# Mutating an antibody Fv against a bacterial DUF1799 protein

The starting design was an antibody Fv modelled against a largely helical surface of a bacterial DUF1799 domain-containing protein. All structures here were predicted, and each verdict on binding came from scoring those models rather than from an experiment.

Target sequence: MAFELWADHLKALELFLAISTQWRVVAGLGGAVTIGLDYSAAEAGLRLEGKIPAPSVWSDIRMIERGALEVLNEDKA

Starting Fv: VH: QVQLLESGGGLVQPGGSLRLSCAASGFSNPFYFFSWVRQAPGKGLEWVSGIFGILGSTYYADSVKGRFTISRDNSKNTLYLQMNSLRAEDTAVYYCARSYLLFGIVRAFRYWGQGTLVTVSS VL: QSVLTQPPSASGTPGQRVTISCSGSSSNIGRYPVSWYQQLPGTAPKLLIYKNNQRPSGVPDRFSGSKSGTSASLAISGLQSEDEADYYCSANGTPDIPAVFGGGTKLTVL

Computed backbone of the complex, before any changes:
Amino acid sequence: MAFELWADHLKALELFLAISTQWRVVAGLGGAVTIGLDYSAAEAGLRLEGKIPAPSVWSDIRMIERGALEVLNEDKA
Amino acid sequence: QVQLLESGGGLVQPGGSLRLSCAASGFSNPFYFFSWVRQAPGKGLEWVSGIFGILGSTYYADSVKGRFTISRDNSKNTLYLQMNSLRAEDTAVYYCARSYLLFGIVRAFRYWGQGTLVTVSS
Amino acid sequence: QSVLTQPPSASGTPGQRVTISCSGSSSNIGRYPVSWYQQLPGTAPKLLIYKNNQRPSGVPDRFSGSKSGTSASLAISGLQSEDEADYYCSANGTPDIPAVFGGGTKLTVL
Repeated sequence: MAFELWADHLKALELFLAISTQWRVVAGLGGAVTIGLDYSAAEAGLRLEGKIPAPSVWSDIRMIERGALEVLNEDKA
Repeated sequence: QVQLLESGGGLVQPGGSLRLSCAASGFSNPFYFFSWVRQAPGKGLEWVSGIFGILGSTYYADSVKGRFTISRDNSKNTLYLQMNSLRAEDTAVYYCARSYLLFGIVRAFRYWGQGTLVTVSS
Repeated sequence: QSVLTQPPSASGTPGQRVTISCSGSSSNIGRYPVSWYQQLPGTAPKLLIYKNNQRPSGVPDRFSGSKSGTSASLAISGLQSEDEADYYCSANGTPDIPAVFGGGTKLTVL
């Protein structure tokens, strides 16, 4: 079920990749920790490209963001 | 906890077929990369095949391309390796392993199953 | 032949420092992060080092990794008898072969 849902999110993945340079990062005890996308910067970038997503696509982008955070912070569990 | 449990190994004749299964405790992250890694008796580790979660794209080592098919069943949280046209050199312990694929990089294999033995012999 | 070349064996006595080399090319180690795995006899591999020099939780700090150019190295200080195992390096290979392993190094603790 969850895997099939992810396979259907290609548009959200494309938009996620377009904004994936806009991470917020803070210093932690084990080094840098990524805490999430900068949503204001991401919105500005998408707006300039004419790609503001519908709310459901944005919700999918946020699910993808959570998955990427796990990868970016993989030893900081 | 992440858990991976392989099954389906056994004795098979050359030219035969066998399907391996890997029960995984979670398929929820779109960036999971699931792999089969094998180890022939007394030999080193060889990556065999992988599948990327969000795209479903599949990858194969040259030694198995055309003979092996990796797949997954979303409803059962299970990864499969269909092995056809088996040869003696396919004899190995087959491990299921999980990593991530993000921005073109397959990360380290942090989670491994216990392995299942496949023996191809007359 | 392994894409990544390791010495087939290494040895040391308790308390010593031992290094295990891993040699690759600009297309793998030169471009991608290196990881190292420990395999005790009869068990599955265990991640020891990732991103060249990072230790997962639970791995002692006497294990360390480094990378220079197209070569990587695993160092084990304060060698202990339980370190007797096989050690494998790994990196991304080509886009079609996203993971390659070294041939492995059998470490003997004398």

Numbering runs sequentially along each chain and follows no antibody scheme. The heavy chain did most of the work. Its F31 (CDR-H1) and I54 (CDR-H2) covered a hydrophobic patch around target L13 and I64, while its N29 hydrogen-bonded to target G67 and E70. CDR-H3 stretched from target L17 and S20, across V71 and L72, to the acidic E74 and D75, where light-chain Y50 joined in. Each design below was compared with the best one so far, called the parent sequence.

## Design 1

With heavy-chain P30F and G56R, predicted binding was much weaker. P30 had rested against target W6, while G56 had made no lasting contact. The mutant could not be placed reliably on the target. Proline restricts a loop and glycine permits unusual turns, so either replacement may have disturbed the backbone.

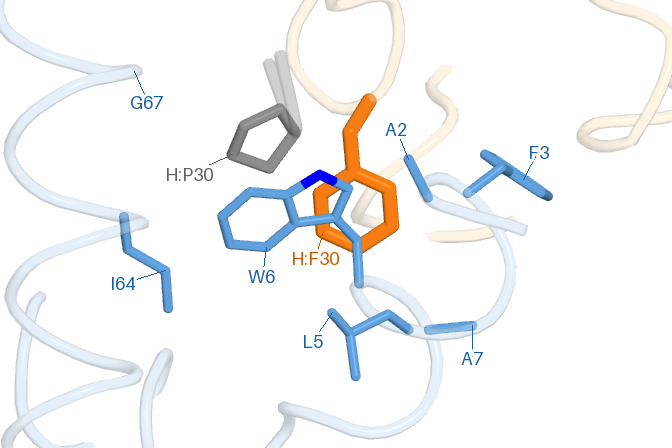
Heavy-chain P30F overlaid on the parent's pose near target F3, W6 and I64, with the old side chain gray, the new one orange and target residues blue. Here and below, any dashes link polar atoms that lie close in one sampled model; only those that persist from model to model count as bonds in the text.

## Design 2

Heavy-chain Y100F and light-chain Y50R gave stronger predicted binding. Heavy-chain F100 gave up the hydrogen bond to target E70 but lay across E70, V71 and E74. Light-chain R50, a framework residue, formed a salt bridge with target D75, which tyrosine could not do. Heavy-chain L102 and F103 also reached target A68 and F16, respectively, although heavy-chain R107 lost its salt bridge to E74.

A positive charge beside this acidic stretch plausibly helped, but the two effects were not separated. Both mutations entered the parent sequence.

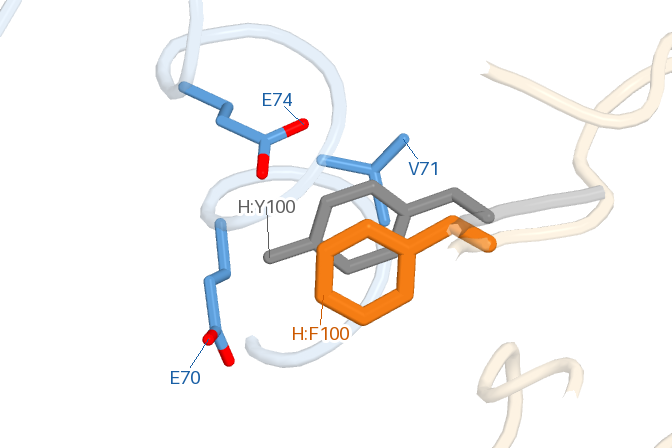
Heavy-chain Y100F beside target E70, V71 and E74.

## Design 3

Next came heavy-chain G53L, L55M and F103Y, and the result was far superior by the score. Position 53 had no persistent contact before or after, and M55 touched target L13 just as leucine had. The clearest change was in CDR-H3, where Y103 stayed against target L17 and S20 and added hydrogen bonds to S20 and W23.

Tyrosine seems suited to this spot, offering a ring for the nonpolar surface and a hydroxyl for its polar edge. The other two mutations may also have contributed, and all three were carried forward.

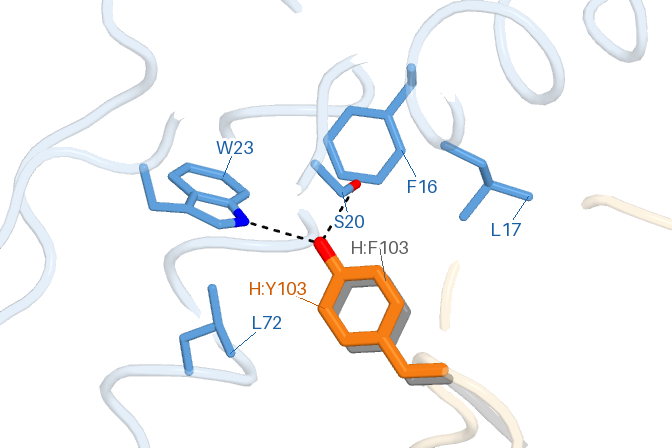
Heavy-chain F103Y near target F16, L17, S20 and W23.

## Design 4

Combining heavy-chain F27Y, F31Y, F100M and R110Q weakened predicted binding sharply. In the parent sequence, F31 had nestled among target L13, F16, I64, G67 and A68, and F100 had covered V71. The F27 backbone had bonded to target W6, while R110 only grazed E74. No dependable pose emerged for the mutant. A hydroxyl in the nonpolar site around F31 is one possible cause among several.

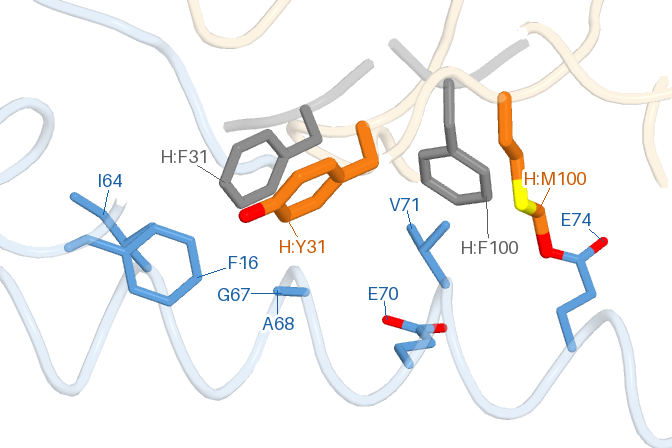
Heavy-chain F31Y and F100M with target F16, I64, A68, E70 and V71.

## Design 5

Heavy-chain F27V with Y103Q was far inferior by the score. Position 27 lost its backbone hydrogen bond to target W6, although neighboring heavy-chain S28 picked one up. Q103 abandoned target L17, S20 and W23 and merely brushed L72. Glutamine can form hydrogen bonds, but it apparently could not stand in for a ring that also covered the surface.

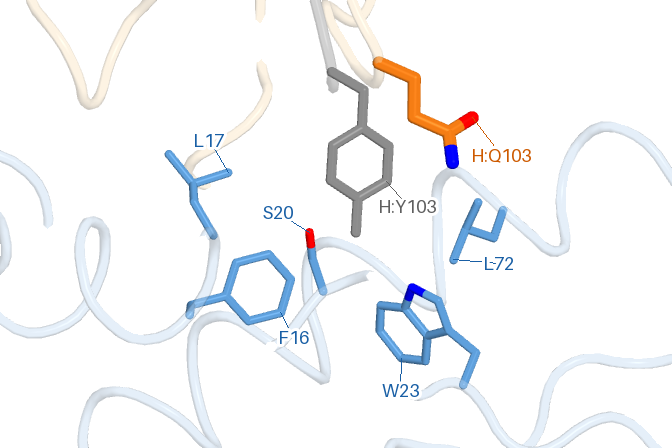
Heavy-chain Y103Q near target L17, S20, W23 and L72.

## Design 6

Predicted binding fell steeply with heavy-chain P30A, L102Y and R107S. A30 no longer met target W6, and the short S107 lost arginine's contact with V71. Y102 kept leucine's partners, target A68, V71 and L72, but next door Y103 lost its packing against S20 and its bond to W23. The larger ring may have nudged its neighbor aside, though the other losses could matter as much.

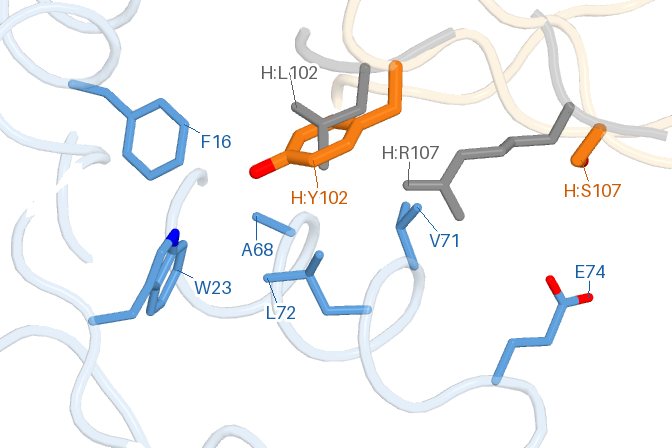
Heavy-chain L102Y and R107S with target W23, A68, V71, L72 and E74.

## Design 7

The heavy-chain set I54L, F100I, R107T and R110K scored as greatly inferior. L54 traded target W6 for H9 while keeping L13 and I64. I100 retained only V71, and neither T107 nor K110 held a contact. Heavy-chain F31 also let go of target L13, and L102 of A68 and V71. The shorter side chains at 100 and 107 probably left the target helix around V71 poorly covered.

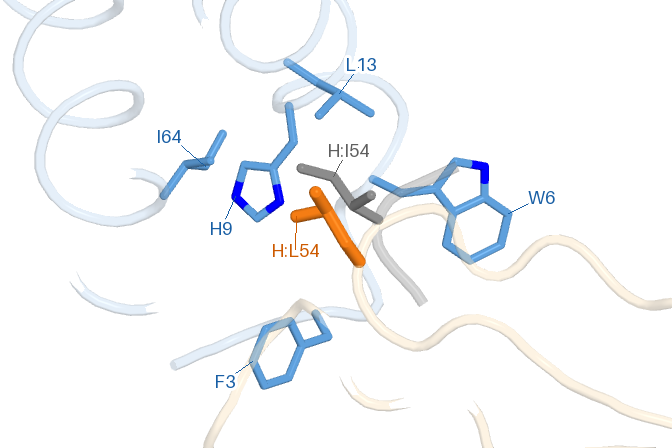
Heavy-chain I54L among target W6, H9, L13 and I64.

## Design 8

Heavy-chain P30K, I54Q, L102V and R107M made predicted binding much weaker, and the model settled on no trustworthy arrangement. P30 and I54 had both leaned on target W6, I54 also on L13 and I64, and L102 and R107 on V71. Putting polar groups against the first patch while shortening L102 at the second may have undermined both.

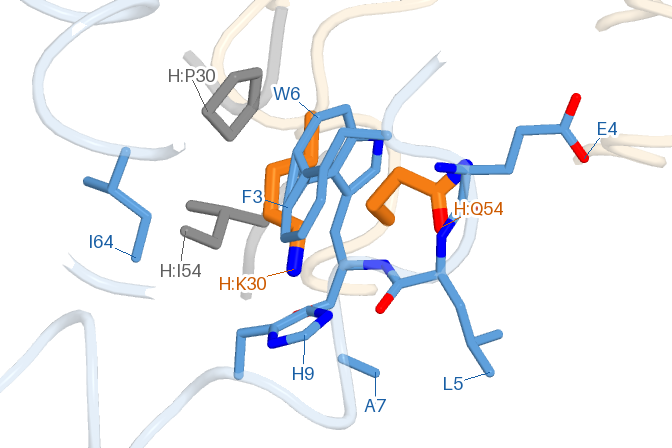
Heavy-chain P30K and I54Q superimposed on the parent's pose near target W6, H9 and I64.

## Design 9

Heavy-chain F31Y paired with L53D came out far inferior by the score. As in design 4, a tyrosine at 31 coincided with an uncertain pose, which suggests that the site around target I64 and A68 has little use for a hydroxyl. L53 had not been a regular contact, but a new charge there could have unsettled CDR-H2.

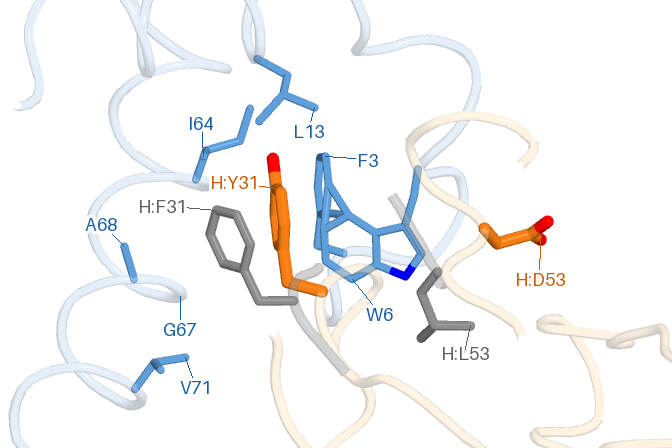
Heavy-chain F31Y and L53D laid over the parent's pose, with target L13, I64, G67 and A68.

## Design 10

For heavy-chain I54W and light-chain R50Y, predicted binding was again far weaker, with no reliable docking. Tryptophan may be too bulky for isoleucine's place among target W6, L13 and I64. The light-chain reversion also removed the charge that had paired with target D75.

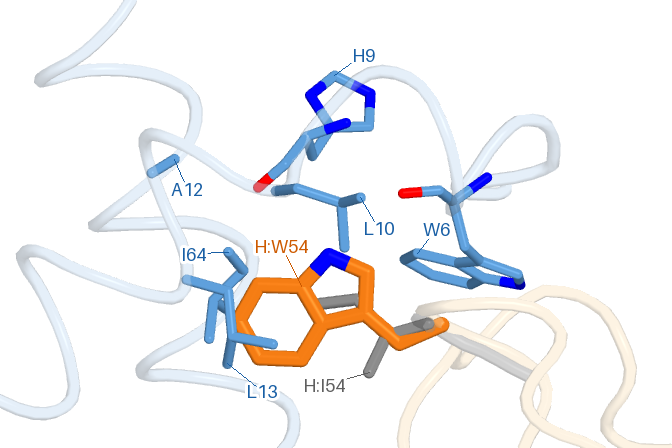
Heavy-chain I54W placed on the parent's pose among target W6, H9, L13 and I64.

## Design 11

Heavy-chain F100K and light-chain R50E produced a large drop in predicted binding. K100 did form salt bridges with target E70 and E74 and still touched V71. However, light-chain E50 put a negative charge beside target D75, and heavy-chain F31 and Y103 slipped off target L13 and L17, respectively. Repulsion and lost packing probably outweighed the new ion pairs.

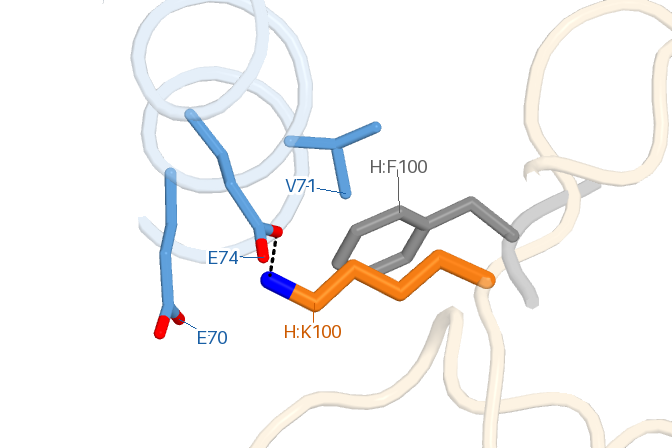
Heavy-chain F100K beside target E70, V71 and E74.

## Design 12

With heavy-chain F52L, F100Y, L101F and R110K, the design was superior by the score. Y100 restored the hydrogen bond to target E70 while keeping the ring against E70, V71 and E74. Heavy-chain R107 gained a hydrogen bond to the V71 backbone. L52, F101 and K110 had no consistent target contacts, so any effect of theirs was presumably indirect.

Design 2 had improved while making the opposite swap at 100, so the ring looks more important than its hydroxyl. All four mutations joined the parent sequence.

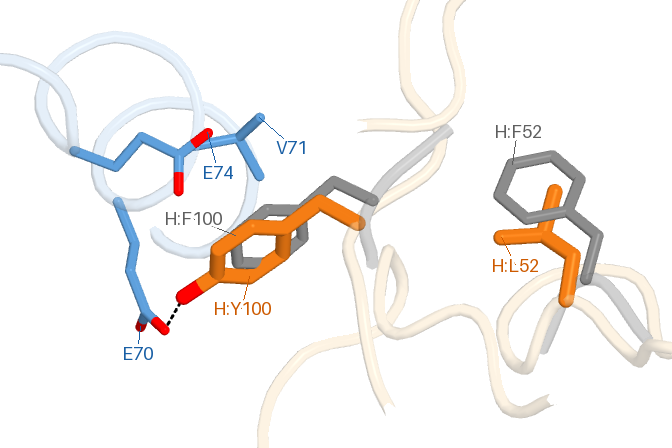
Heavy-chain F100Y and F52L, shown with target E70, V71 and E74.

## Design 13

Heavy-chain M55G, Y103F and K110R, together with light-chain R50Y, led to weaker predicted binding. G55 lost methionine's packing against target L10 and L13. F103 still covered target F16, L17 and S20 but could not hydrogen-bond to S20 or W23. Light-chain R50, by now paired with target E74, gave way to a tyrosine that simply lay against D75. Heavy-chain R110 gained a salt bridge to E74, apparently too little to compensate.

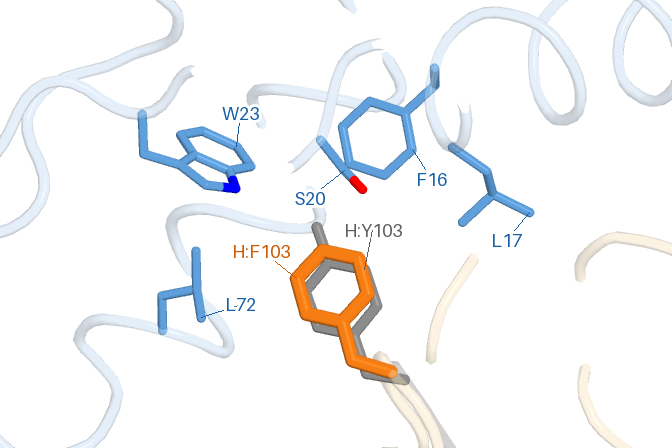
Heavy-chain Y103F near target F16, L17, S20 and W23.

## Design 14

The heavy-chain mutations F31V, Y32W and Y103V were far inferior by the score and left the pose unresolved. Y32 had only skimmed target E70, but F31 had covered I64, G67 and A68, and Y103 the site around L17 and S20. Valine was probably too small to replace either ring.

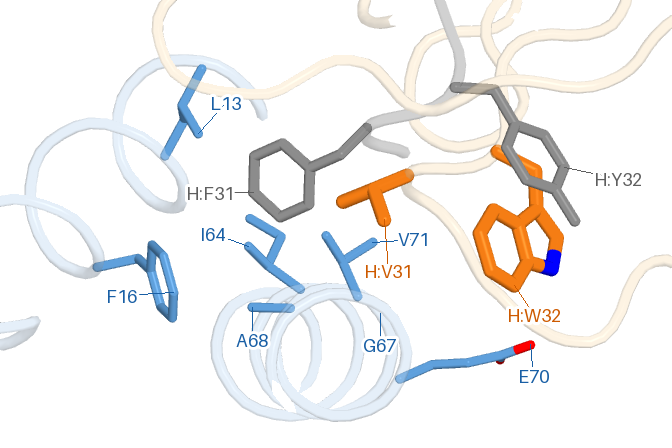
Heavy-chain F31V and Y32W with target I64, G67, A68 and E70.

## Design 15

Heavy-chain G56Q and Y103I left predicted binding much weaker. Q56 reached target A7, where glycine had just grazed W6. I103 lost the contacts with target F16, L17, S20 and W23 altogether. Since phenylalanine had kept the packing in design 13, this site appears to need aromatic shape and reach as well as hydrophobicity.

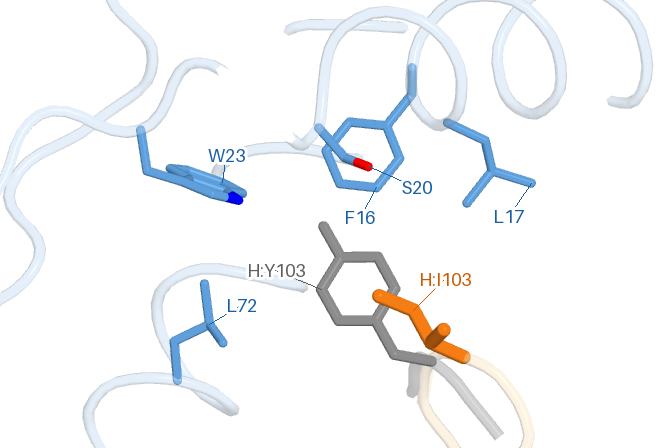
Heavy-chain Y103I near target F16, L17, S20 and W23.

## What this target wants

Design 12 was the best overall, with a confidently modelled interface and much stronger predicted binding than the start. It carried heavy-chain F52L, G53L, L55M, L101F, F103Y and R110K plus light-chain Y50R, with heavy-chain 100 back at tyrosine.

Final Fv: VH: QVQLLESGGGLVQPGGSLRLSCAASGFSNPFYFFSWVRQAPGKGLEWVSGILLIMGSTYYADSVKGRFTISRDNSKNTLYLQMNSLRAEDTAVYYCARSYFLYGIVRAFKYWGQGTLVTVSS VL: QSVLTQPPSASGTPGQRVTISCSGSSSNIGRYPVSWYQQLPGTAPKLLIRKNNQRPSGVPDRFSGSKSGTSASLAISGLQSEDEADYYCSANGTPDIPAVFGGGTKLTVL

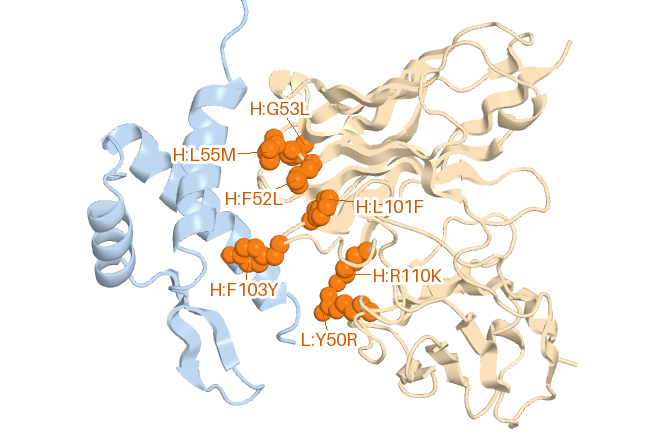
The final complex, with the target pale blue, the binder pale orange and side chains that differ from the start as orange spheres.

No mutation was tested alone, so these preferences are inferences. On the heavy chain, the predictions favored nonpolar F31, I54 and M55 over the target patch formed by L10, L13, I64 and A68, with N29 bonding to G67 and E70. Around target V71, they favored an aromatic ring at heavy-chain 100, leucine at 102 and a long arginine at 107. Heavy-chain 103 did best as tyrosine, covering target F16 and L17 while bonding to S20 and W23. Acidic target E74 and D75 suited positive partners, supplied by heavy-chain R107 and light-chain R50 and K51.

The predictions argued against replacing heavy-chain P30, F31, I54 or G56, removing the ring at heavy-chain 100 or 103, and placing an acid at light-chain 50.